# Designing a minibinder against a metallo-beta-lactamase domain protein

An exposed strand edge poses a mixed chemical problem. Its backbone offers hydrogen bonds that demand precise geometry, while the side chains around it range from oily to charged. That is the site here, on a bacterial metallo-beta-lactamase domain-containing protein, and the binder has 65 residues to work with. Every structure and every effect on binding below is computed, not measured.

Target sequence: MLFKDIEIIPVPYKHGNITIQGYRINDFAYITDCNFIPETSYPLLENLEVLFLNAVKLGKHPTHFNLEEAINEAKKIKAKKTYLTHISHDIEHEKVSKELPENIYLAYDSLKISLKD

Starting binder: QRYRRTLELPLDPDGPGPLMRLVLIRTDDPREEAGEDDIVFAAPVRTADELRAALAEARRVAAAN

Computed backbone of the complex, before any changes:
């Protein structure tokens, strides 16, 4: 067998009033279009190496975490690295990057994650 | 090891939902950045089912070579 099988786990969460899913791939998770993570989903997000999590803008958004909410979620989830995605153009990337907590970053082009064999 | 699998993220931060690209790379050095000629299979993926399909295709391509 050339490659090991990859475990893919759906992670339920909210997009406004509806439940949708992101997913976990081994020790990586990708959560987007999310404004609320129910308590029952946090166990699926334990022991992550990398988390991608949406943060759309400053101020309240009806279907997506804003920047402050996303930072709070990242602190609760405690992935080794968190990349904030879905960033709107009204966020000043250089200024915000300097103010982010340790191990929380703005996502950038050319991010690559190797799937281990 | 002739092949490496990578996920490239994010491809379109303003687009709907998660968008990744699964890439199968032929390389002798896992630390070496791949050029365009080193990519033997690539597929955009947004859902778990698309990722599963792309992983299965990458396995078939790797096994055939």
């Amino acid at each position: 067998m050339l490659f090991k099988d990859i475990e893919i786990i759906p992670v339920p969460y909210k997009h406004g009033n509806i439940t949708i899913q992101g997913y976990r791939i081994n020790d990586f998770a990708y959560i987007t279009d999310c404004n609320f993570i129910p308590e029952t989903s946090y166990p699926l997000l334990e022991n992550l190496e990398v988390l991608f999590l949406n943060a759309v803008k400053l101020g309240k958004h009806p279907t997506h975490f804003n920047l402050e909410e996303a930072i709070n979620e990242a602190k609760k989830i405690k992935a080794k690295k968190t990349y904030l995605t879905h960033i709107s153009h009204d966020i000043e990337h250089e200024k915000v990057s300097k103010e982010l907590p340790e191990n929380i970053y703005l996502a950038y082009d050319s991010l690559k994650i190797s799937l281990k064999d | 090891q002739r092949y490496r699998r990578t996920l490239e993220l994010p491809l379109d931060p303003d687009g709907p939902g998660p968008l990744m690209r699964l890439v199968l790379i032929r390389t002798d050095d896992p630390r070496e950045e791949a050029g365009e000629d080193d990519i033997v299979f690539a597929a955009p993926v947004r859902t778990a089912d698309e990722l599963r399909a792309a992983l299965a295709e990458a396995r078939r391509v790797a096994a055939a070579n």

Each step mutates the running best, initially the starting binder. Mutations are always in the binder, and target residues are labelled as such.

## Step 1: arginine 5 to tyrosine, glycine 15 to histidine, arginine 46 to valine

If these mutations are made, the binder is predicted to bind worse, so they are dropped. Arg5, in the first strand, lies against target Phe3, Ile6 and Leu115 and forms a salt bridge with target Asp117. Tyrosine lacks that charge, which may be why the variant cannot be placed reliably. The other two positions, both in loops, had little or no contact.

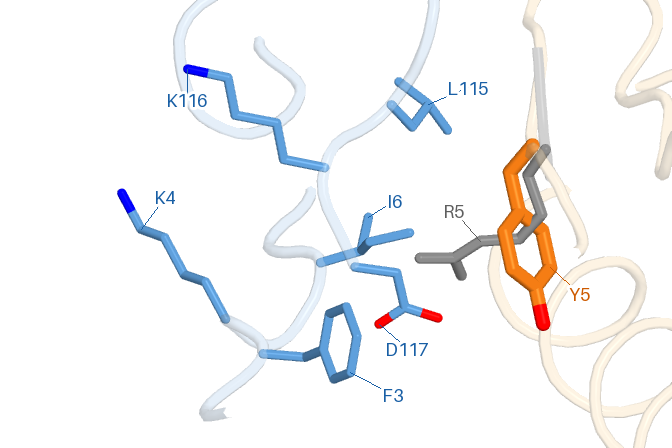
Arginine 5 to tyrosine, with the old side chain gray, the new one orange, and target residues including Phe3, Leu115 and Asp117 blue. Dashes in these pictures mark polar contacts in a single prediction; the text goes by what most predictions agree on, which may be fewer bonds.

## Step 2: threonine 6 to isoleucine, leucine 7 to valine, proline 10 to methionine, alanine 48 to valine

Against the target, this variant is predicted to perform worse than the running best, which stays. Leu7 pairs its backbone with target Ile113 and rests on target Ile25 and Leu115, whereas the other three residues only graze the surface. Shorter valine might not reach, but there is no dependable complex to check.

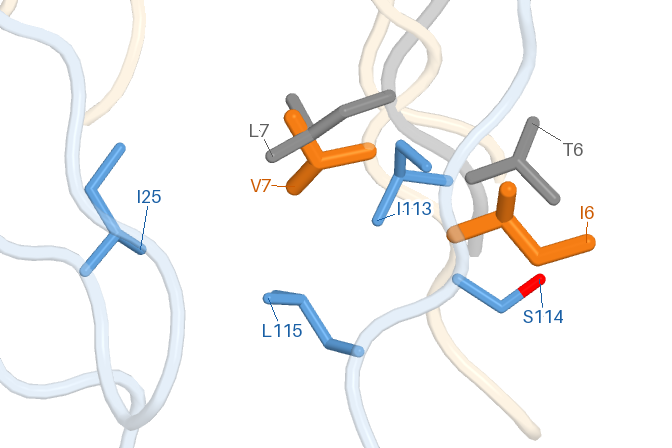
Leucine 7 to valine and threonine 6 to isoleucine, near target Ile25, Ile113 and Leu115.

## Step 3: tyrosine 3 to phenylalanine, leucine 11 to proline

The predicted binding outlook is positive, and both mutations are kept. Binder Phe3 meets target Phe3, as the tyrosine did. At the strand's other end, Pro11 touches target Asp109 and Ser110, where leucine had no lasting contact, although binder Glu8 leaves target Lys112. Proline's rigid ring may steady the strand, but neither mutation is tested alone.

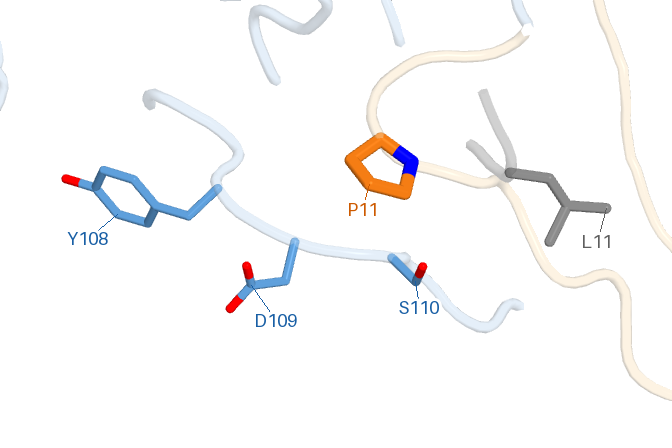
Leucine 11 to proline near target Asp109 and Ser110, with the old binder overlaid on the new pose.

## Step 4: glycine 17 to tyrosine, proline 18 to isoleucine, leucine 22 to tryptophan, leucine 55 to isoleucine

With these mutations, the binder is expected to bind far worse, and none is kept. Gly17's backbone hydrogen bonds to target Asp33, and Pro18 nestles among target residues including Tyr23 and Tyr30. The variant has no clear placement. Glycine and proline often shape turns, so replacing both could distort the entry into the second strand.

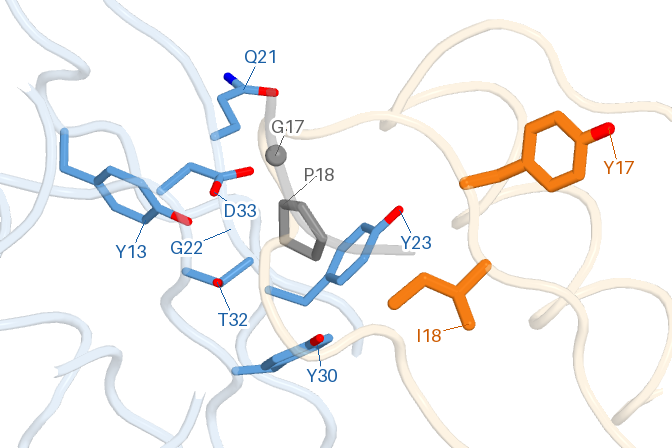
Proline 18 to isoleucine and glycine 17 to tyrosine, overlaid on the earlier pose near target Tyr23, Tyr30 and Asp33.

## Step 5: phenylalanine 3 to glutamate, leucine 9 to glutamine, methionine 20 to arginine, leucine 51 to alanine

This variant fares far worse than the running best in the prediction and is discarded. All four original residues cover nonpolar surface: Met20, for instance, meets target Tyr23, Ile25 and Tyr30, and Leu51 meets target Ile8 and Ile25. Charged, polar or smaller replacements probably cover it poorly, and no convincing complex emerges.

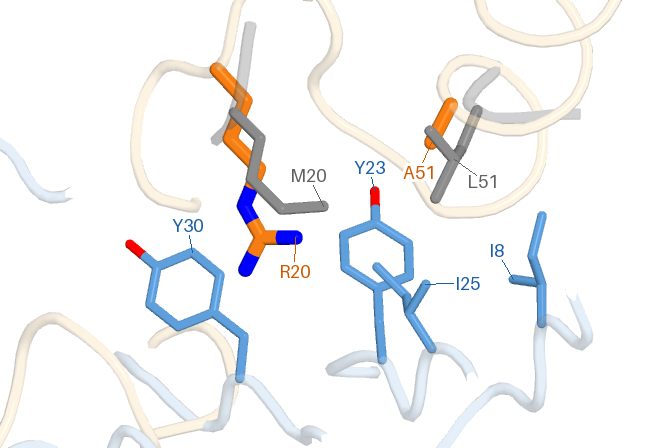
Methionine 20 to arginine and leucine 51 to alanine, overlaid on the earlier pose near target Ile8, Ile25 and Tyr30.

## Step 6: proline 13 to arginine, proline 16 to tyrosine, arginine 52 to methionine

The computed outlook is strongly negative, so the running best stands. Loop residue Pro16 touches target His15, while Arg52 in the helix leans on target Ile8 and hydrogen bonds to its backbone. Methionine's side chain cannot donate that bond, and removing two prolines may loosen the loop. The variant's own contacts are uncertain.

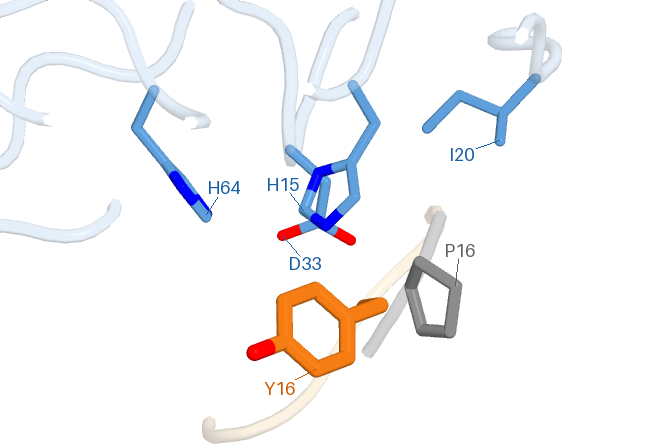
Proline 16 to tyrosine, near target His15, Asp33 and His64.

## Step 7: arginine 5 to lysine, valine 45 to methionine, alanine 48 to aspartate

If these mutations go in, predicted binding becomes far worse, with no trustworthy pose, and they are left behind. Lysine keeps Arg5's charge but, like tyrosine, lacks its forked hydrogen-bonding tip, so charge alone may not suffice. Alternatively, aspartate may be unwelcome where Ala48 sits against target Tyr23.

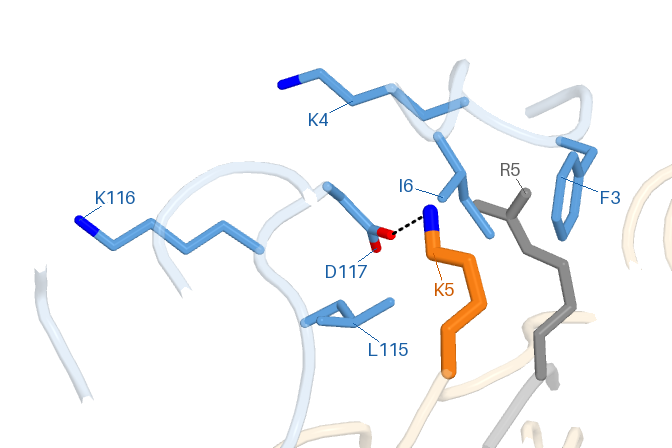
Arginine 5 to lysine, near target Phe3, Leu115 and Asp117.

## Step 8: threonine 6 to methionine, proline 10 to methionine, aspartate 14 to arginine

Against the target, this variant is predicted to outperform the running best and replaces it. Met6 lies along target Lys112, Ile113 and Ser114, a stretch threonine only brushed. Binder Glu8 gains a salt bridge to target Lys112, though a few other contacts lapse. Met10 makes only glancing contact and Arg14 nothing steady. A better fit along the strand is plausible, but the credit cannot be divided.

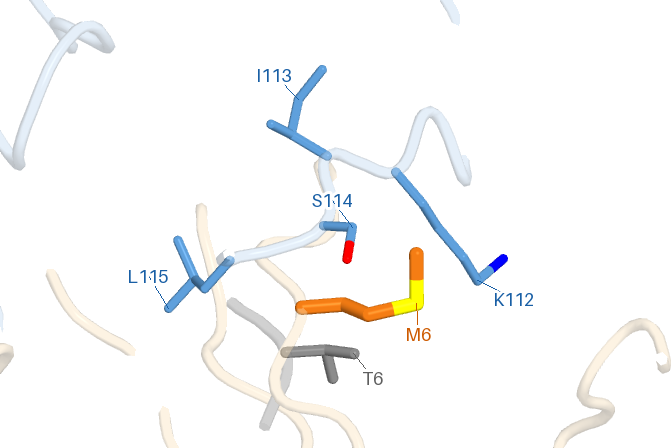
Threonine 6 to methionine, near target Lys112, Ile113 and Ser114.

## Step 9: methionine 6 to valine, leucine 9 to asparagine

The modelled binding outlook is neutral, leaving the running best unchanged. Of methionine's partners, Val6 keeps only target Lys112. Asn9 retains leucine's contact with target Phe52 and its backbone pairing with target Ser110 and Leu111, and its amide adds a hydrogen bond to the backbone of target Tyr108. Gains and losses may cancel.

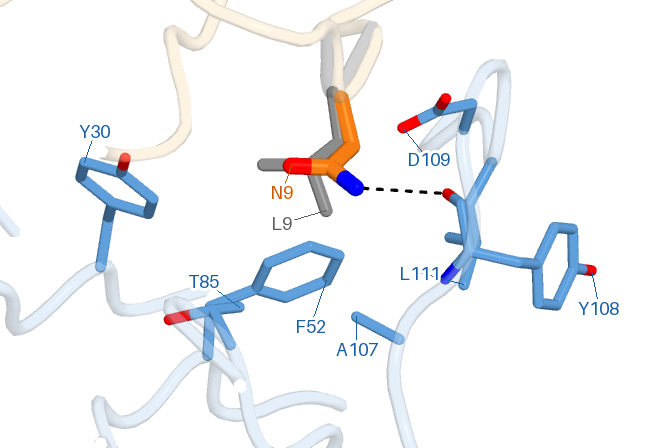
Leucine 9 to asparagine, near target Phe52, Tyr108 and Leu111.

## Step 10: leucine 51 to aspartate, alanine 62 to valine

If both helix mutations are made, the binder is predicted to bind far worse, so neither stays. Leu51 sits among target Ile8, Tyr23 and Ile25, where burying a carboxylate is probably costly. Valine could also crowd target Phe3, which Ala62 touches. The variant's position is too uncertain to separate these ideas.

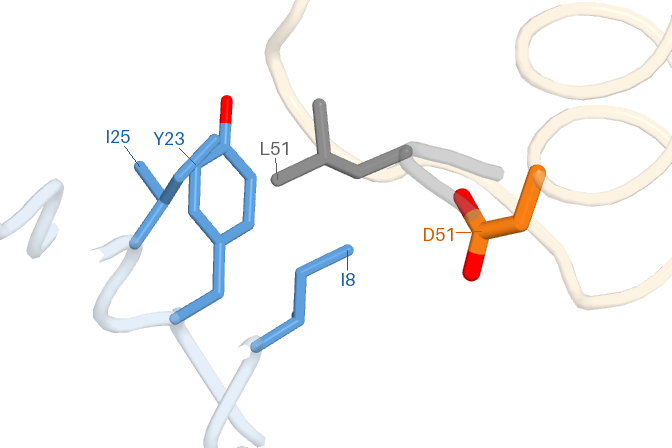
Leucine 51 to aspartate, overlaid on the earlier pose near target Ile8, Tyr23 and Ile25.

## Step 11: methionine 6 to valine, leucine 9 to asparagine, leucine 19 to valine, glutamate 32 to valine

This variant performs better than the running best in the prediction, and all four mutations carry forward. Val6 and Asn9 repeat their contacts from the neutral step 9, so the difference points to the added pair, perhaps in combination with them. The contacts do not explain it: position 19 still only grazes target Tyr30, and position 32 has no steady partner.

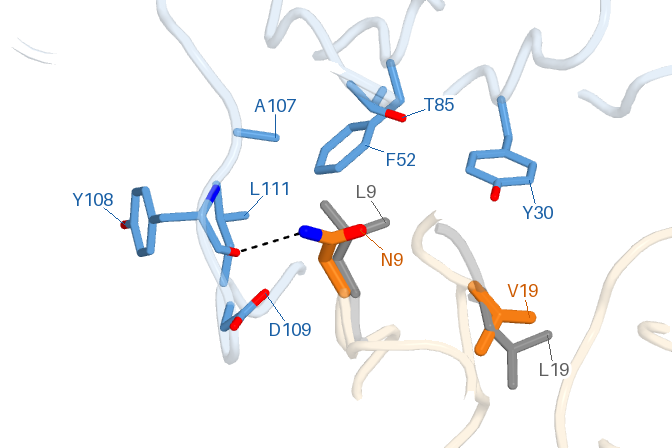
Leucine 9 to asparagine and leucine 19 to valine, near target Tyr30, Phe52 and Tyr108.

## Step 12: glutamate 8 to aspartate, methionine 20 to glycine, leucine 22 to phenylalanine, arginine 59 to isoleucine

The predicted outlook is strongly negative, and the set is dropped. Glu8 and Arg59 form salt bridges with target Lys112 and Asp5, respectively, while Met20 now covers target Tyr30 and Phe52. Shortening the acid, removing the positive charge and deleting a hydrophobic side chain could each explain the lack of a credible complex.

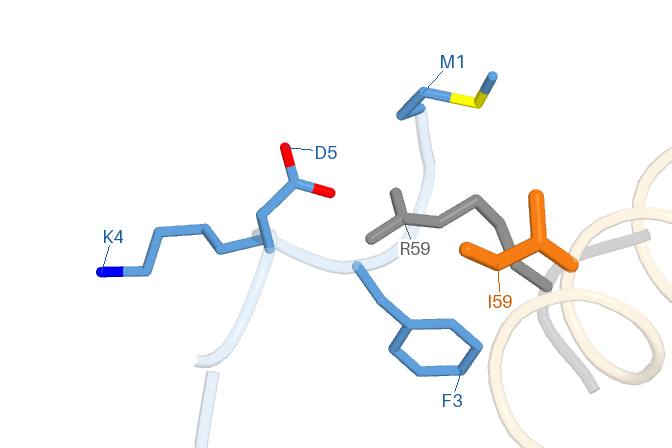
Arginine 59 to isoleucine, overlaid on the earlier pose near target Phe3, Lys4 and Asp5.

## Step 13: phenylalanine 3 to leucine, glutamate 8 to tyrosine, arginine 46 to phenylalanine, arginine 59 to leucine

With these mutations, binding is expected to be far worse, so the running best holds. The variant cannot be positioned with confidence. Neither Tyr8 nor Leu59 can form the old salt bridges, and leucine cannot supply Arg59's hydrogen bonds to the backbone of target Phe3 and Lys4. Those losses are likely contributors.

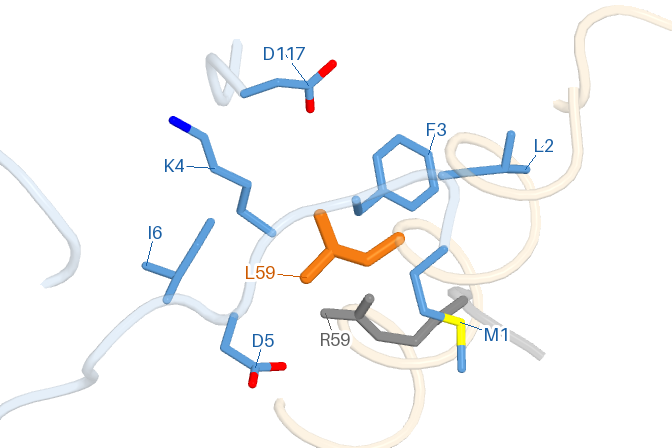
Arginine 59 to leucine, overlaid on the earlier pose near target Phe3, Lys4 and Asp5.

## Step 14: methionine 20 to leucine, leucine 22 to isoleucine, arginine 52 to valine

Against the target, this variant is predicted to do far worse than the running best and is set aside. Its placement is unresolved. As in step 6, position 52 loses the side chain that bonds to target Ile8's backbone, and valine also suits helices poorly. Branched leucine may fit target Tyr30 and Phe52 less well than flexible Met20.

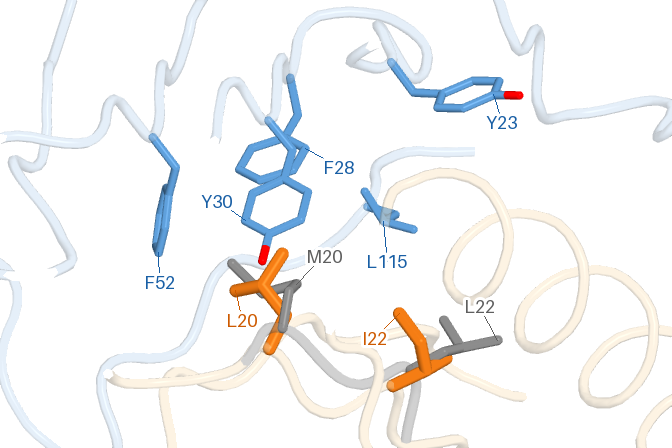
Methionine 20 to leucine and leucine 22 to isoleucine, near target Tyr30, Phe52 and Leu115.

## Step 15: glutamate 8 to alanine, arginine 59 to histidine

The computed binding outlook is negative, and neither mutation is kept. Ala8 merely skims target Leu111 and Lys112, as His59 does target Leu2 and Phe3. Both salt bridges vanish, along with Arg59's bonds to the target backbone. Gains elsewhere, including a hydrogen bond from Met20's backbone to target Tyr30, apparently do not compensate.

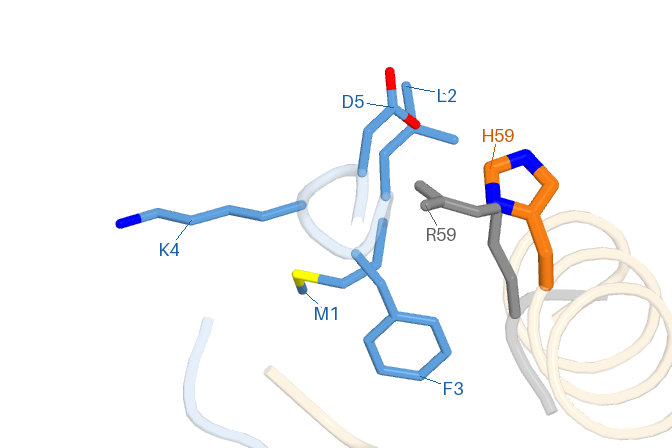
Arginine 59 to histidine, near target Leu2, Phe3 and Asp5.

## Step 16: valine 6 to alanine, threonine 27 to glycine, phenylalanine 41 to tyrosine, asparagine 65 to glutamine

If these mutations are made, the binder is predicted to bind better, and all are kept. Ala6 only brushes the strand where valine pressed on target Lys112, and the other three positions have no steady contact before or after. Binder Ile25 now reaches target Lys112 and Met10 meets target Ser110, while Arg59 loses its bond to target Lys4. A small resettling is possible, but the cause is unclear.

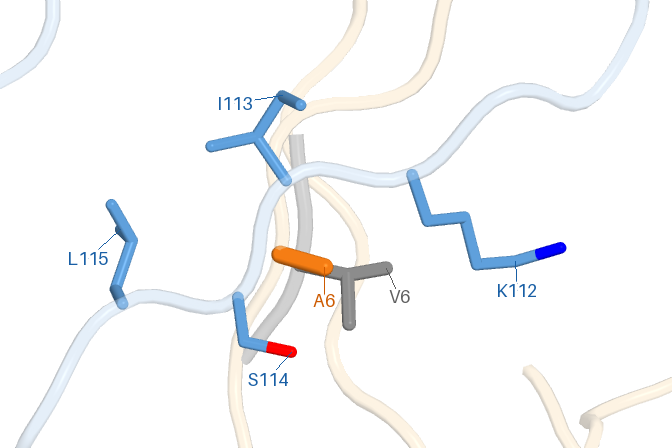
Valine 6 to alanine, near target Lys112 through Leu115.

## The resulting design

The step 16 variant is the overall best and is predicted to bind far better than the start, with a confidently modelled interface. It accumulates the mutations of steps 3, 8, 11 and 16, with position 6 ending as alanine.

Final binder: QRFRRALENMPDPRGPGPVMRLVLIRGDDPRVEAGEDDIVYAAPVRTADELRAALAEARRVAAAQ

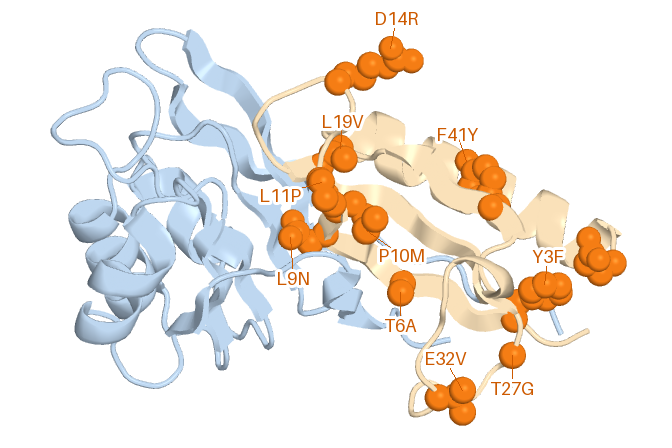
The final complex, with the target pale blue, the binder pale orange, and side chains that differ from the start as orange spheres.

## What this target wants

The predictions favor a binder strand that pairs, through positions 5, 7 and 9, with the target's backbone between Ser110 and Leu115. Position 9 accepts leucine or asparagine, and position 6 accommodates several sizes.

They also favor nonpolar cover beside that strand: Leu7 on target Phe28 and Leu115, Met20 on target Tyr30 and Phe52, and Leu51 on target Ile8, Tyr23 and Ile25. Long charged side chains complete the interface, pairing Arg5 with target Asp117, Glu8 with target Lys112, Arg59 with target Asp5, and Arg52 with the backbone of target Ile8.

Because mutations come in groups, the cautions are inferences. The predictions argue against replacing those charged residues, shrinking or charging the hydrophobic ones, or stripping the glycine and prolines from binder positions 16 to 18.